Researcher: A glutamate in a loop of the target sits among all three heavy-chain binding loops of our starting antibody Fv. The target is a 4-vinyl reductase (4VR) domain-containing protein from an Altiarchaeales archaeon.

Target sequence: MRYISISQSEIQEIKRLHESVLSKSSGGLFYSIGRKFGRDIAKEIQDRDRFFEEAARILKDRNIVEDISFDEKTVTVKGSIEVRKENHPTCDVLRGMLQALYRAYYGKKVYCEEIQCESTGADKCIFEMREEVI

Starting antibody: VH: QVQLVQSGAEVKKPGSSVKVSCKASGGSFSDQSSIWVRQAPGQGLEWMGRISLVLGTTNYAQKFQGRVTITADKSTTTAYMELSSLRSEDTAVYYCARGLSFLSPGALADWGQGTLVTVSS VL: DIQMTQSPSTLSASVGDRVTITCRASQSISSYLAWYQQKPGKAPKLLIYKASNLQSGVPSRFSGSGSGTEFTLTISSLQPDDFATYYCQQNESKLLTFGQGTKLEIK

The two are predicted to dock like this:
């Protein structure tokens, strides 16, 4: 498998271009992309007792986050690659990845919401798992 | 359904420590937190702290910070609460409990029988 | 810390009465509130979670409502088995707090 390096600003430009074309739909697109990436990460993890420890290592090794702490329904993140100056949360790929990780571990349908984001000036991002709304 | 069985009653002297055990049986030990609550005679419920068994994170009430340590041993499906520098005000029934689910982790669905700890000189 | 205040502290009622217990949070806790019943010498029993969801095995005469800072527990027709102490508890944060309790006594 081959890896490349791209800058945070390059990722943000790619996302901004999709936002300019898709407008309101772009958040849902990035969430779906995140879910696919999260499912693939979950498949790499074989040891249930170390599942979230390994997920944290992978996310940090791939520079998706600088720091991450999992809890039962909440996840705390510093330095998400998706942070940019905005008036709303921006980490839609990451919240999709986190949804897929929790779905894989607990075996239950969940939705992931970013309830606090560094993009809006908060000191960290906070994500919350919720029961999926029909 | 999880059953939580706690260690027996203890009598302690001021300045000592107590370590209460909480053995889980049935259900998955690792899926929810171990939560610790105490109740002094004639008083209300007081949350002490928790440990996430899947994630290893701990949180303690400010009142007990520095005196309480909550740990777990997955191989024996047992959680422990240790309270140090005991005082007479620490005389209480100590409960372990478990959250309902990862989506409602602070809703305490399963409770141990309680452990009376008496601190007297 | 989020303080939880229950009212009343003691409530006298008769079998068949409709009973309401109120819980107020010092700040918004959304719907992250639980209700417990405790009888003397016994561990608490979960009645309601997430403000309004009835726990499995709890009689349907128990109901919960509210969000934000104001919450209620209602017993629609009081039974002899319902005389106990009731606690509310917030779990919006990882730092849980209980209300001071409401003792429900037979009149």
């Amino acid at each position: 498998m081959r890896y490349i390096s791209i800058s945070q600003s390059e990722i943000q430009e790619i996302k901004r271009l999709h936002e300019s074309v898709l407008s309101k739909s772009s958040g849902g697109l990035f969430y779906s992309i995140g879910r696919k990436f999260g499912r693939d990460i979950a498949k790499e993890i074989q040891d249930r007792d170390r599942f979230f420890e390994e997920a944290a290592r992978i996310l940090k090794d791939r520079n998706i986050v600088e720091d991450i702490s999992f809890d039962e329904k909440t996840v705390t993140v510093k330095g998400s690659i998706e942070v940019r100056k905005e008036n709303h949360p921006t980490c839609d790929v990451l919240r999709g990845m986190l949804q897929a990780l929790y779905r894989a571990y607990y075996g239950k349908k969940v939705y992931c919401e970013e309830i606090q984001c560094e993009s809006t000036g908060a000191d960290k991002c906070i994500f919350e798992m919720r029961e999926e709304v029909i | 359904q999880v059953q939580l069985v706690q260690s027996g009653a203890e009598v302690k002297k001021p300045g000592s420590s107590v370590k209460v055990s909480c053995k889980a049986s049935g259900g998955s030990f690792s899926d929810q937190s171990s939560i610790w609550v105490r109740q002094a005679p004639g008083q209300g419920l007081e949350w002490m702290g928790r440990i996430s068994l899947v994630l290893g994170t701990t949180n303690y009430a400010q009142k007990f910070q520095g005196r309480v340590t909550i740990t777990a041993d997955k191989s024996t499906t047992t959680a422990y609460m240790e309270l140090s520098s005991l005082r007479s005000e620490d005389t209480a029934v100590y409960y372990c409990a478990r959250g309902l689910s990862f989506l409602s982790p602070g809703a305490l669905a399963d409770w141990g029988q309680g452990t009376l700890v008496t601190v007297s000189s | 810390d989020i303080q939880m205040t229950q009212s009343p502290s003691t409530l006298s009622a008769s079998v068949g009465d409709r009973v309401t217990i109120t819980c107020r949070a010092s700040q918004s806790i959304s719907s992250y509130l639980a209700w417990y019943q405790q009888k003397p010498g016994k561990a608490p029993k979960l009645l309601i979670y997430k403000a309004s969801n009835l726990q499995s095995g709890v009689p349907s005469r128990f109901s919960g409502s509210g969000s934000g800072t104001e919450f209620t527990l209602t017993i629609s027709s009081l039974q002899p088995d319902d005389f106990a102490t009731y606690y509310c508890q917030q779990n919006e944060s990882k730092l849980l707090t209980f209300g001071q309790g409401t003792k429900l006594e037979i009149k």

Modeller: Every structure and outcome here comes from computation, with nothing measured at the bench. HC and LC mark the antibody's heavy and light chains, each numbered sequentially rather than by an antibody scheme. That glutamate is target Glu72. Each round is compared with the parent sequence, the best design so far.

Researcher: What happens with HC arginine 50 to asparagine?

Modeller: The arginine forms salt bridges with target Asp71 and Glu72. Predicted affinity decreases sharply, and the mutation is dropped. No reliable pose emerges, probably because a short, neutral amide cannot replace a long, positive side chain against this acidic pair.

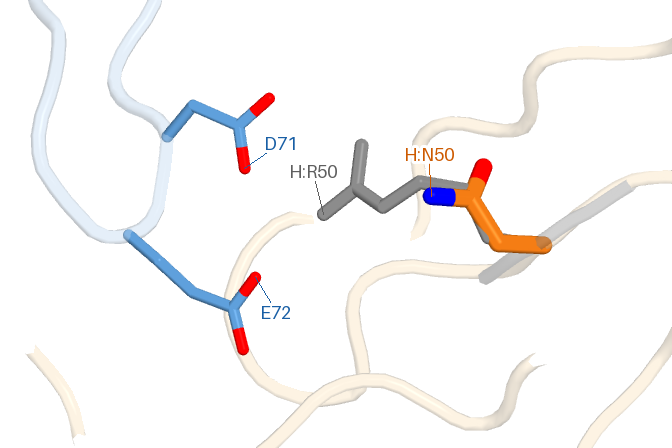
HC arginine 50 to asparagine, overlaid on the parent pose, with the old side chain gray, the new one orange, and target Asp71 and Glu72 blue. The close-ups each come from a single predicted structure, whose polar contacts are dashed; the text follows the consensus of the predictions, so the two can differ.

Researcher: And HC leucine 55 to histidine with HC phenylalanine 102 to tyrosine?

Modeller: The leucine rests against target Phe52, Phe70 and Asp71, while the phenylalanine nestles among target Glu72, Tyr102, Tyr106, Lys108 and Val110. The pair is predicted to be strongly deleterious. The antibody has no clear placement. Both mutations add polarity at partly hydrophobic contacts, so either could be responsible.

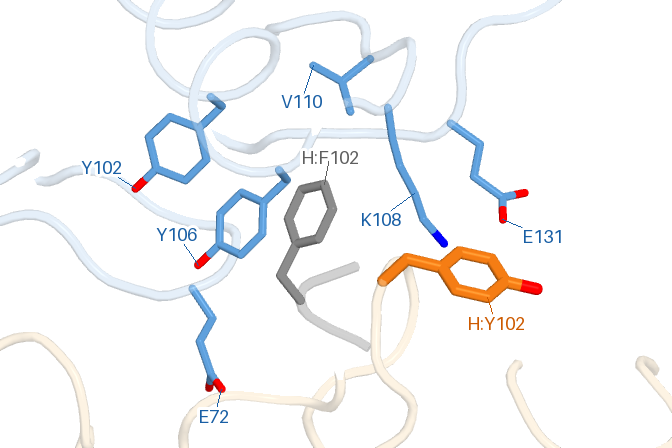
HC phenylalanine 102 to tyrosine, overlaid on the parent pose near target Tyr102, Tyr106 and Val110.

Researcher: What about HC leucine 55 to serine?

Modeller: This removes the same leucine from target Phe52, Phe70 and Asp71. Predicted binding is improved, and the variant becomes the parent sequence. The serine hydrogen-bonds to the backbone of target Phe70, and HC Asp31 gains a backbone hydrogen bond with target Tyr106. A smaller residue may let the loop approach the target strand more closely.

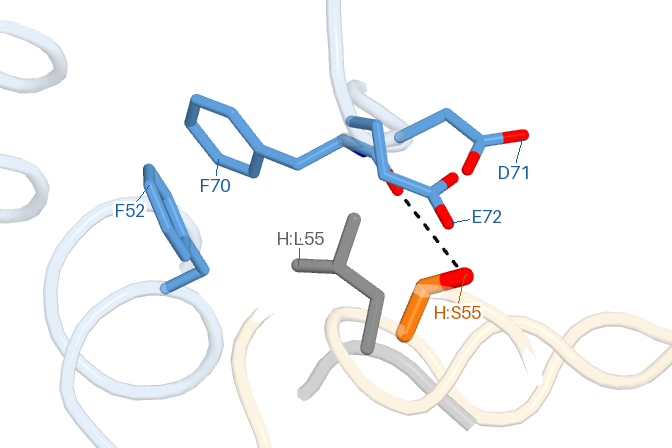
HC leucine 55 to serine beside target Phe52, Phe70 and Asp71.

Researcher: How does HC valine 54 to asparagine fare alongside HC phenylalanine 102 to proline?

Modeller: The valine now lies against target Phe52, Phe70 and Asp71, and the phenylalanine occupies its tyrosine-lined pocket. Together the mutations are predicted to weaken binding greatly. The pose becomes uncertain. Lost hydrophobic surface at either site could explain that, as could proline's constraint on the loop backbone.

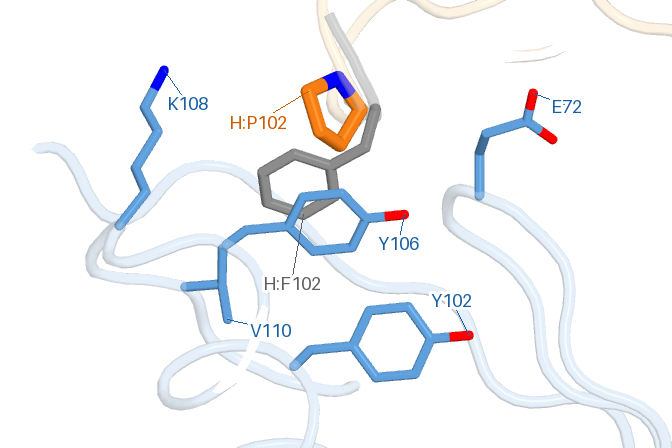
HC phenylalanine 102 to proline, superimposed on the parent pose by target Tyr102 and Tyr106.

Researcher: Suppose we combine HC leucine 103 to arginine and LC tyrosine 32 to arginine?

Modeller: The leucine covers target Lys108, Val110, Met129, Arg130 and Glu131, and the tyrosine hydrogen-bonds to target Glu128. Predicted binding is greatly reduced, with no dependable pose. Despite the nearby glutamates, the leucine's patch may favor nonpolar contact over charge, though the mutations' effects cannot be separated.

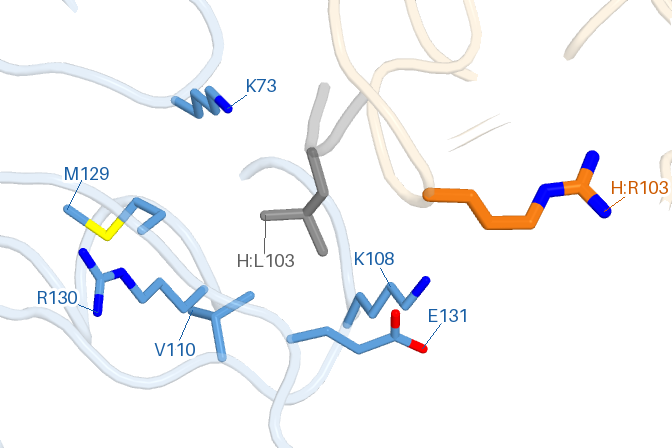
HC leucine 103 to arginine, overlaid on the parent pose near target Val110, Met129 and Glu131.

Researcher: What if LC tyrosine 32 to arginine comes with HC serine 28 to phenylalanine?

Modeller: The tyrosine has its bond to target Glu128, while the serine only grazes target Arg48. Predicted affinity decreases. The antibody docks differently, with HC Phe28 against target Lys108, Val110 and Glu131 and making a backbone hydrogen bond with that lysine. LC Arg32 finds no consistent partner. The new ring may compete for the patch that HC Leu103 covers in the parent sequence.

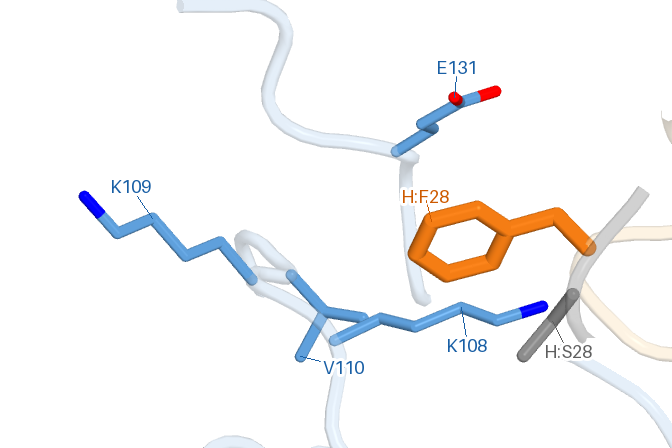
HC serine 28 to phenylalanine by target Lys108, Val110 and Glu131, with the parent antibody laid onto the new pose.

Researcher: And HC leucine 103 to alanine alone?

Modeller: The leucine reaches from target Lys108 and Val110 across to Met129, Arg130 and Glu131. Trimming it is predicted to weaken binding. Alanine touches only target Glu131. HC Phe102 picks up target Met129 and Glu131, while LC Lys94 loses its packing against target Asp71. The neighboring ring apparently cannot make up for the missing bulk.

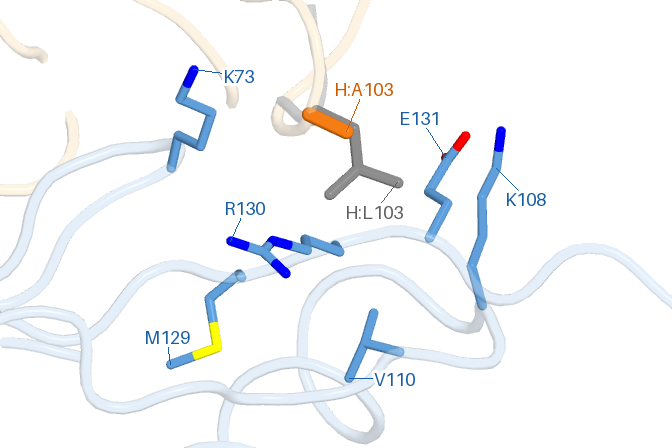
HC leucine 103 to alanine beside target Val110, Met129 and Glu131.

Researcher: What comes of HC serine 28 to threonine plus HC phenylalanine 102 to asparagine?

Modeller: The serine brushes target Arg48, and the phenylalanine lies against target Tyr102, Tyr106 and their neighbors. There is a large decrease in predicted affinity, and no convincing arrangement of the complex. Swapping a well-packed ring for a small amide seems the likelier cause, although this round does not isolate it.

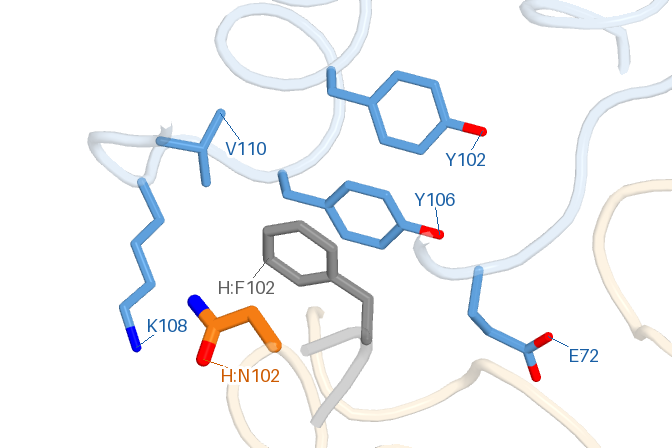
HC phenylalanine 102 to asparagine, superimposed on the parent pose near target Tyr102 and Tyr106.

Researcher: How about HC phenylalanine 102 to methionine with HC leucine 103 to arginine?

Modeller: These neighbors share target Lys108 and Val110, covering the pocket and the patch beside it. Changing both is predicted to be highly deleterious. The docking is unresolved. Methionine is hydrophobic but lacks a flat face, and arginine adds charge, so a continuous nonpolar surface may be broken.

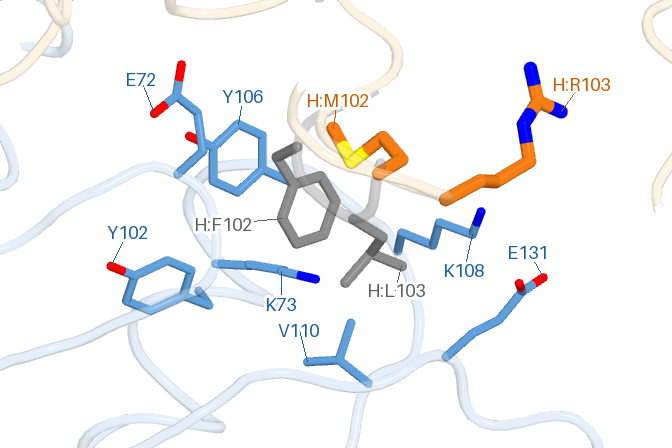
HC phenylalanine 102 to methionine and HC leucine 103 to arginine, overlaid on the parent pose by target Tyr106, Lys108 and Val110.

Researcher: What does HC proline 105 to glutamate do?

Modeller: The proline sits against target Glu72 and Lys73. Predicted binding is much reduced. The glutamate keeps only the lysine contact, and LC Tyr32 loses its hydrogen bond to target Glu128. Repulsion from target Glu72 is plausible, as is a loop loosened by losing proline.

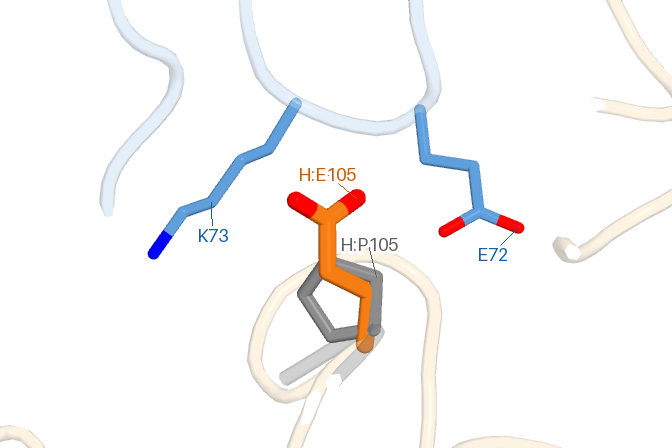
HC proline 105 to glutamate beside target Glu72 and Lys73.

Researcher: And HC valine 54 to arginine together with HC phenylalanine 102 to leucine?

Modeller: The valine meets target Phe52, Phe70 and Asp71, and the ring fills the pocket at target Tyr102 and Tyr106. Predicted affinity decreases steeply. Without a trustworthy pose, I can only suggest that arginine crowds the valine's site, leucine underfills the pocket, or both.

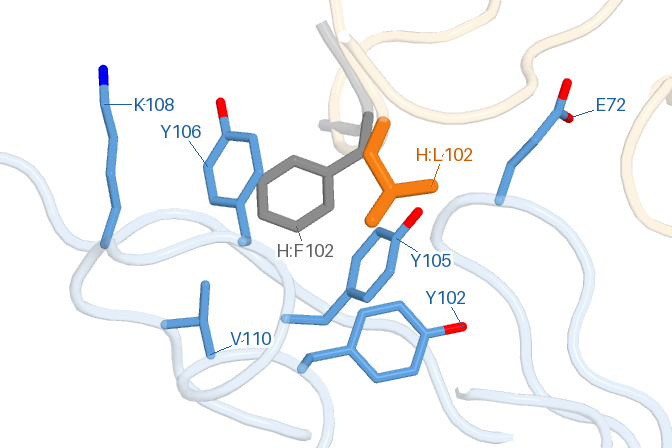
HC phenylalanine 102 to leucine among target Tyr102, Tyr105 and Tyr106.

Researcher: What about LC tyrosine 32 to serine?

Modeller: The tyrosine supplies the hydrogen bond to target Glu128. Its replacement is predicted to be roughly neutral, so the parent sequence stays, still carrying only HC Ser55 as a change. LC Ser32 makes no persistent contact, which suggests that the bond contributes little.

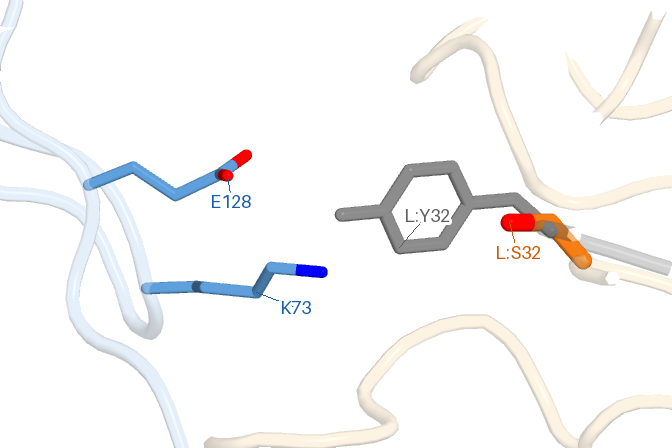
LC tyrosine 32 to serine near target Lys73 and Glu128.

Researcher: How do HC serine 30 to leucine and HC serine 55 to glycine fare?

Modeller: HC Ser30 skims target Asp49 and Tyr105, and HC Ser55 hydrogen-bonds to the backbone of target Phe70. The pair is predicted to be beneficial, and both enter the parent sequence. The leucine leans on target Asp49, and the glycine bonds backbone to backbone with target Phe70, while LC Tyr32 loses its bond to target Glu128. The gain could reflect added packing, a closer fit to the strand, or both.

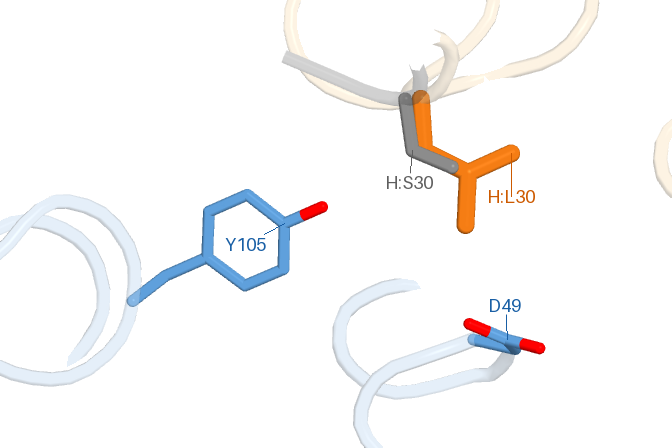
HC serine 30 to leucine beside target Asp49 and Tyr105.

Researcher: What follows from HC serine 33 to lysine with HC phenylalanine 102 to tyrosine?

Modeller: The serine holds target Glu72 through backbone and side-chain hydrogen bonds, and the phenylalanine touches that glutamate from its pocket. This combination is predicted to weaken binding severely. No credible pose remains. Lysine complements the charge but may be too long for the space, and the tyrosine could also be responsible.

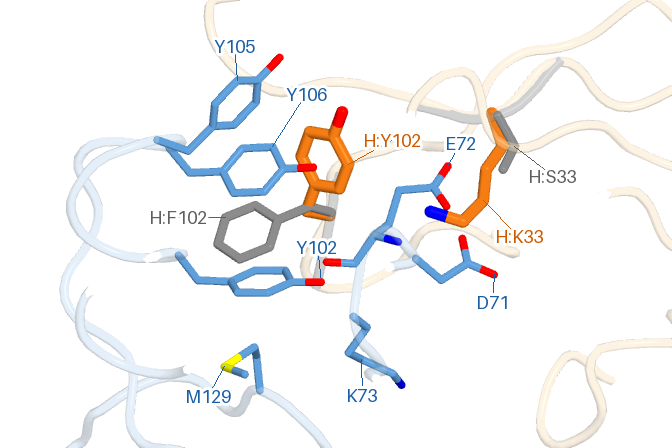
HC serine 33 to lysine and HC phenylalanine 102 to tyrosine, overlaid on the parent pose near target Glu72, Tyr102 and Tyr106.

Researcher: And HC phenylalanine 102 to tyrosine by itself?

Modeller: The ring still contacts target Glu72, Tyr102, Tyr106, Lys108 and Val110. Predicted binding is sharply reduced, again with no settled pose. The added hydroxyl alone is enough, perhaps because the pocket offers it too little room or no suitable partner. The earlier pairs containing this mutation therefore say little about HC His55 or HC Lys33.

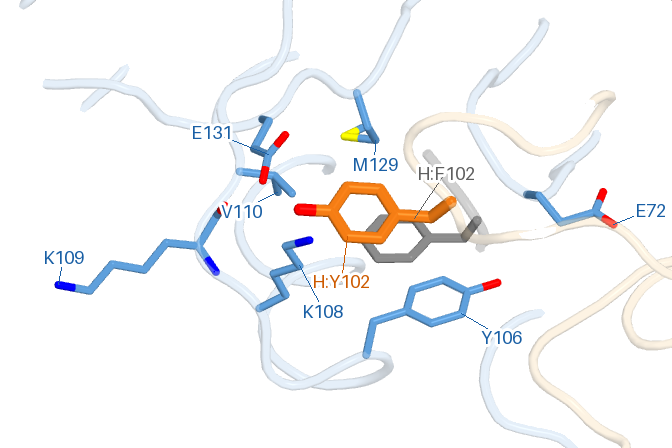
HC phenylalanine 102 to tyrosine, superimposed on the parent pose by target Glu72, Tyr106 and Val110.

Researcher: What about HC phenylalanine 102 to leucine by itself?

Modeller: This takes the aromatic ring out of that same pocket. Predicted affinity decreases greatly. Leucine retains target Glu72 and Tyr106 but misses target Tyr102, Lys108 and Val110. HC Leu103 also loses target Val110, although HC Thr57 gains a hydrogen bond to target Ser69. Hydrophobicity seems insufficient without the ring's shape and reach.

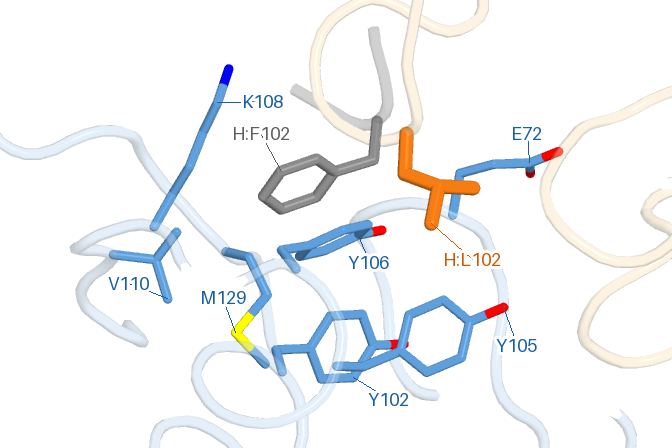
HC phenylalanine 102 to leucine among target Glu72, Tyr102, Tyr106 and Val110.

Researcher: And HC leucine 103 to methionine with LC tyrosine 32 to phenylalanine?

Modeller: The leucine spans target Lys108, Val110 and Met129 through Glu131, while the tyrosine now just brushes target Lys73. Predicted binding is reduced, so neither mutation is kept. Methionine loses target Lys108 and Val110, HC Phe102 loses target Tyr102, and HC Thr57 gains a hydrogen bond to target Ser69. LC Phe32 still grazes the lysine. Losing leucine's branched shape is the likelier explanation, though it is not isolated here.

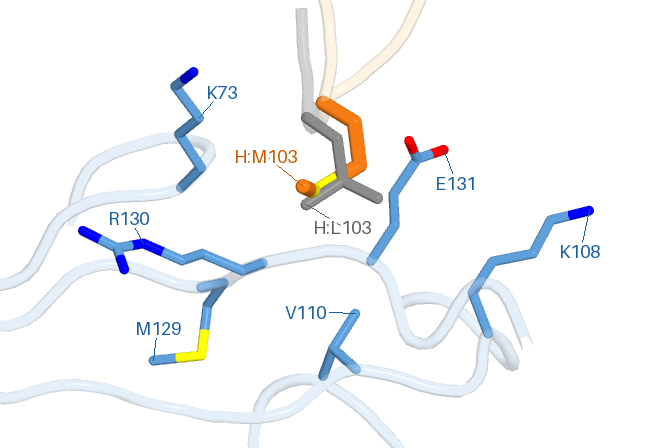
HC leucine 103 to methionine beside target Lys108, Val110 and Met129.

Researcher: Which design comes out best overall?

Modeller: The one with HC serine 30 to leucine and HC leucine 55 to glycine, the latter reached by way of serine. Its predicted binding is greatly improved over the start, though confidence in the modelled interface is only moderate.

Final antibody: VH: QVQLVQSGAEVKKPGSSVKVSCKASGGSFLDQSSIWVRQAPGQGLEWMGRISLVGGTTNYAQKFQGRVTITADKSTTTAYMELSSLRSEDTAVYYCARGLSFLSPGALADWGQGTLVTVSS VL: DIQMTQSPSTLSASVGDRVTITCRASQSISSYLAWYQQKPGKAPKLLIYKASNLQSGVPSRFSGSGSGTEFTLTISSLQPDDFATYYCQQNESKLLTFGQGTKLEIK

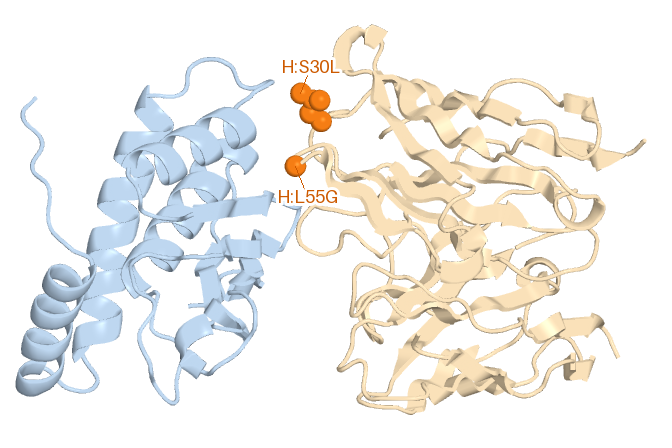
The final complex, with the target pale blue, the antibody pale orange and the side chains that differ from the start as orange spheres.

Researcher: So what does this target want from a binder?

Modeller: The predictions favor a closely fitted hydrophobic pair beside a polar grip on an acidic loop. HC Phe102 fills the pocket at target Tyr102, Tyr106 and Val110, and branched HC Leu103 extends the contact toward target Met129. Target Asp71 and Glu72 meet positive HC Arg50, supported by LC Lys94 and hydrogen bonds from HC Ser33 and HC Ser52. A small residue at HC position 55 suits the backbone of target Phe70. HC Val54, HC Leu30 and HC Asp31 meet target Phe52, Asp49 and Arg48 respectively, though their individual contributions are unresolved.

The predictions argue against tyrosine or leucine in place of HC Phe102, trimming HC Leu103, losing the long positive side chain of HC Arg50, or replacing HC Pro105 with an acid beside target Glu72. LC position 32 appears more forgiving, at least toward serine.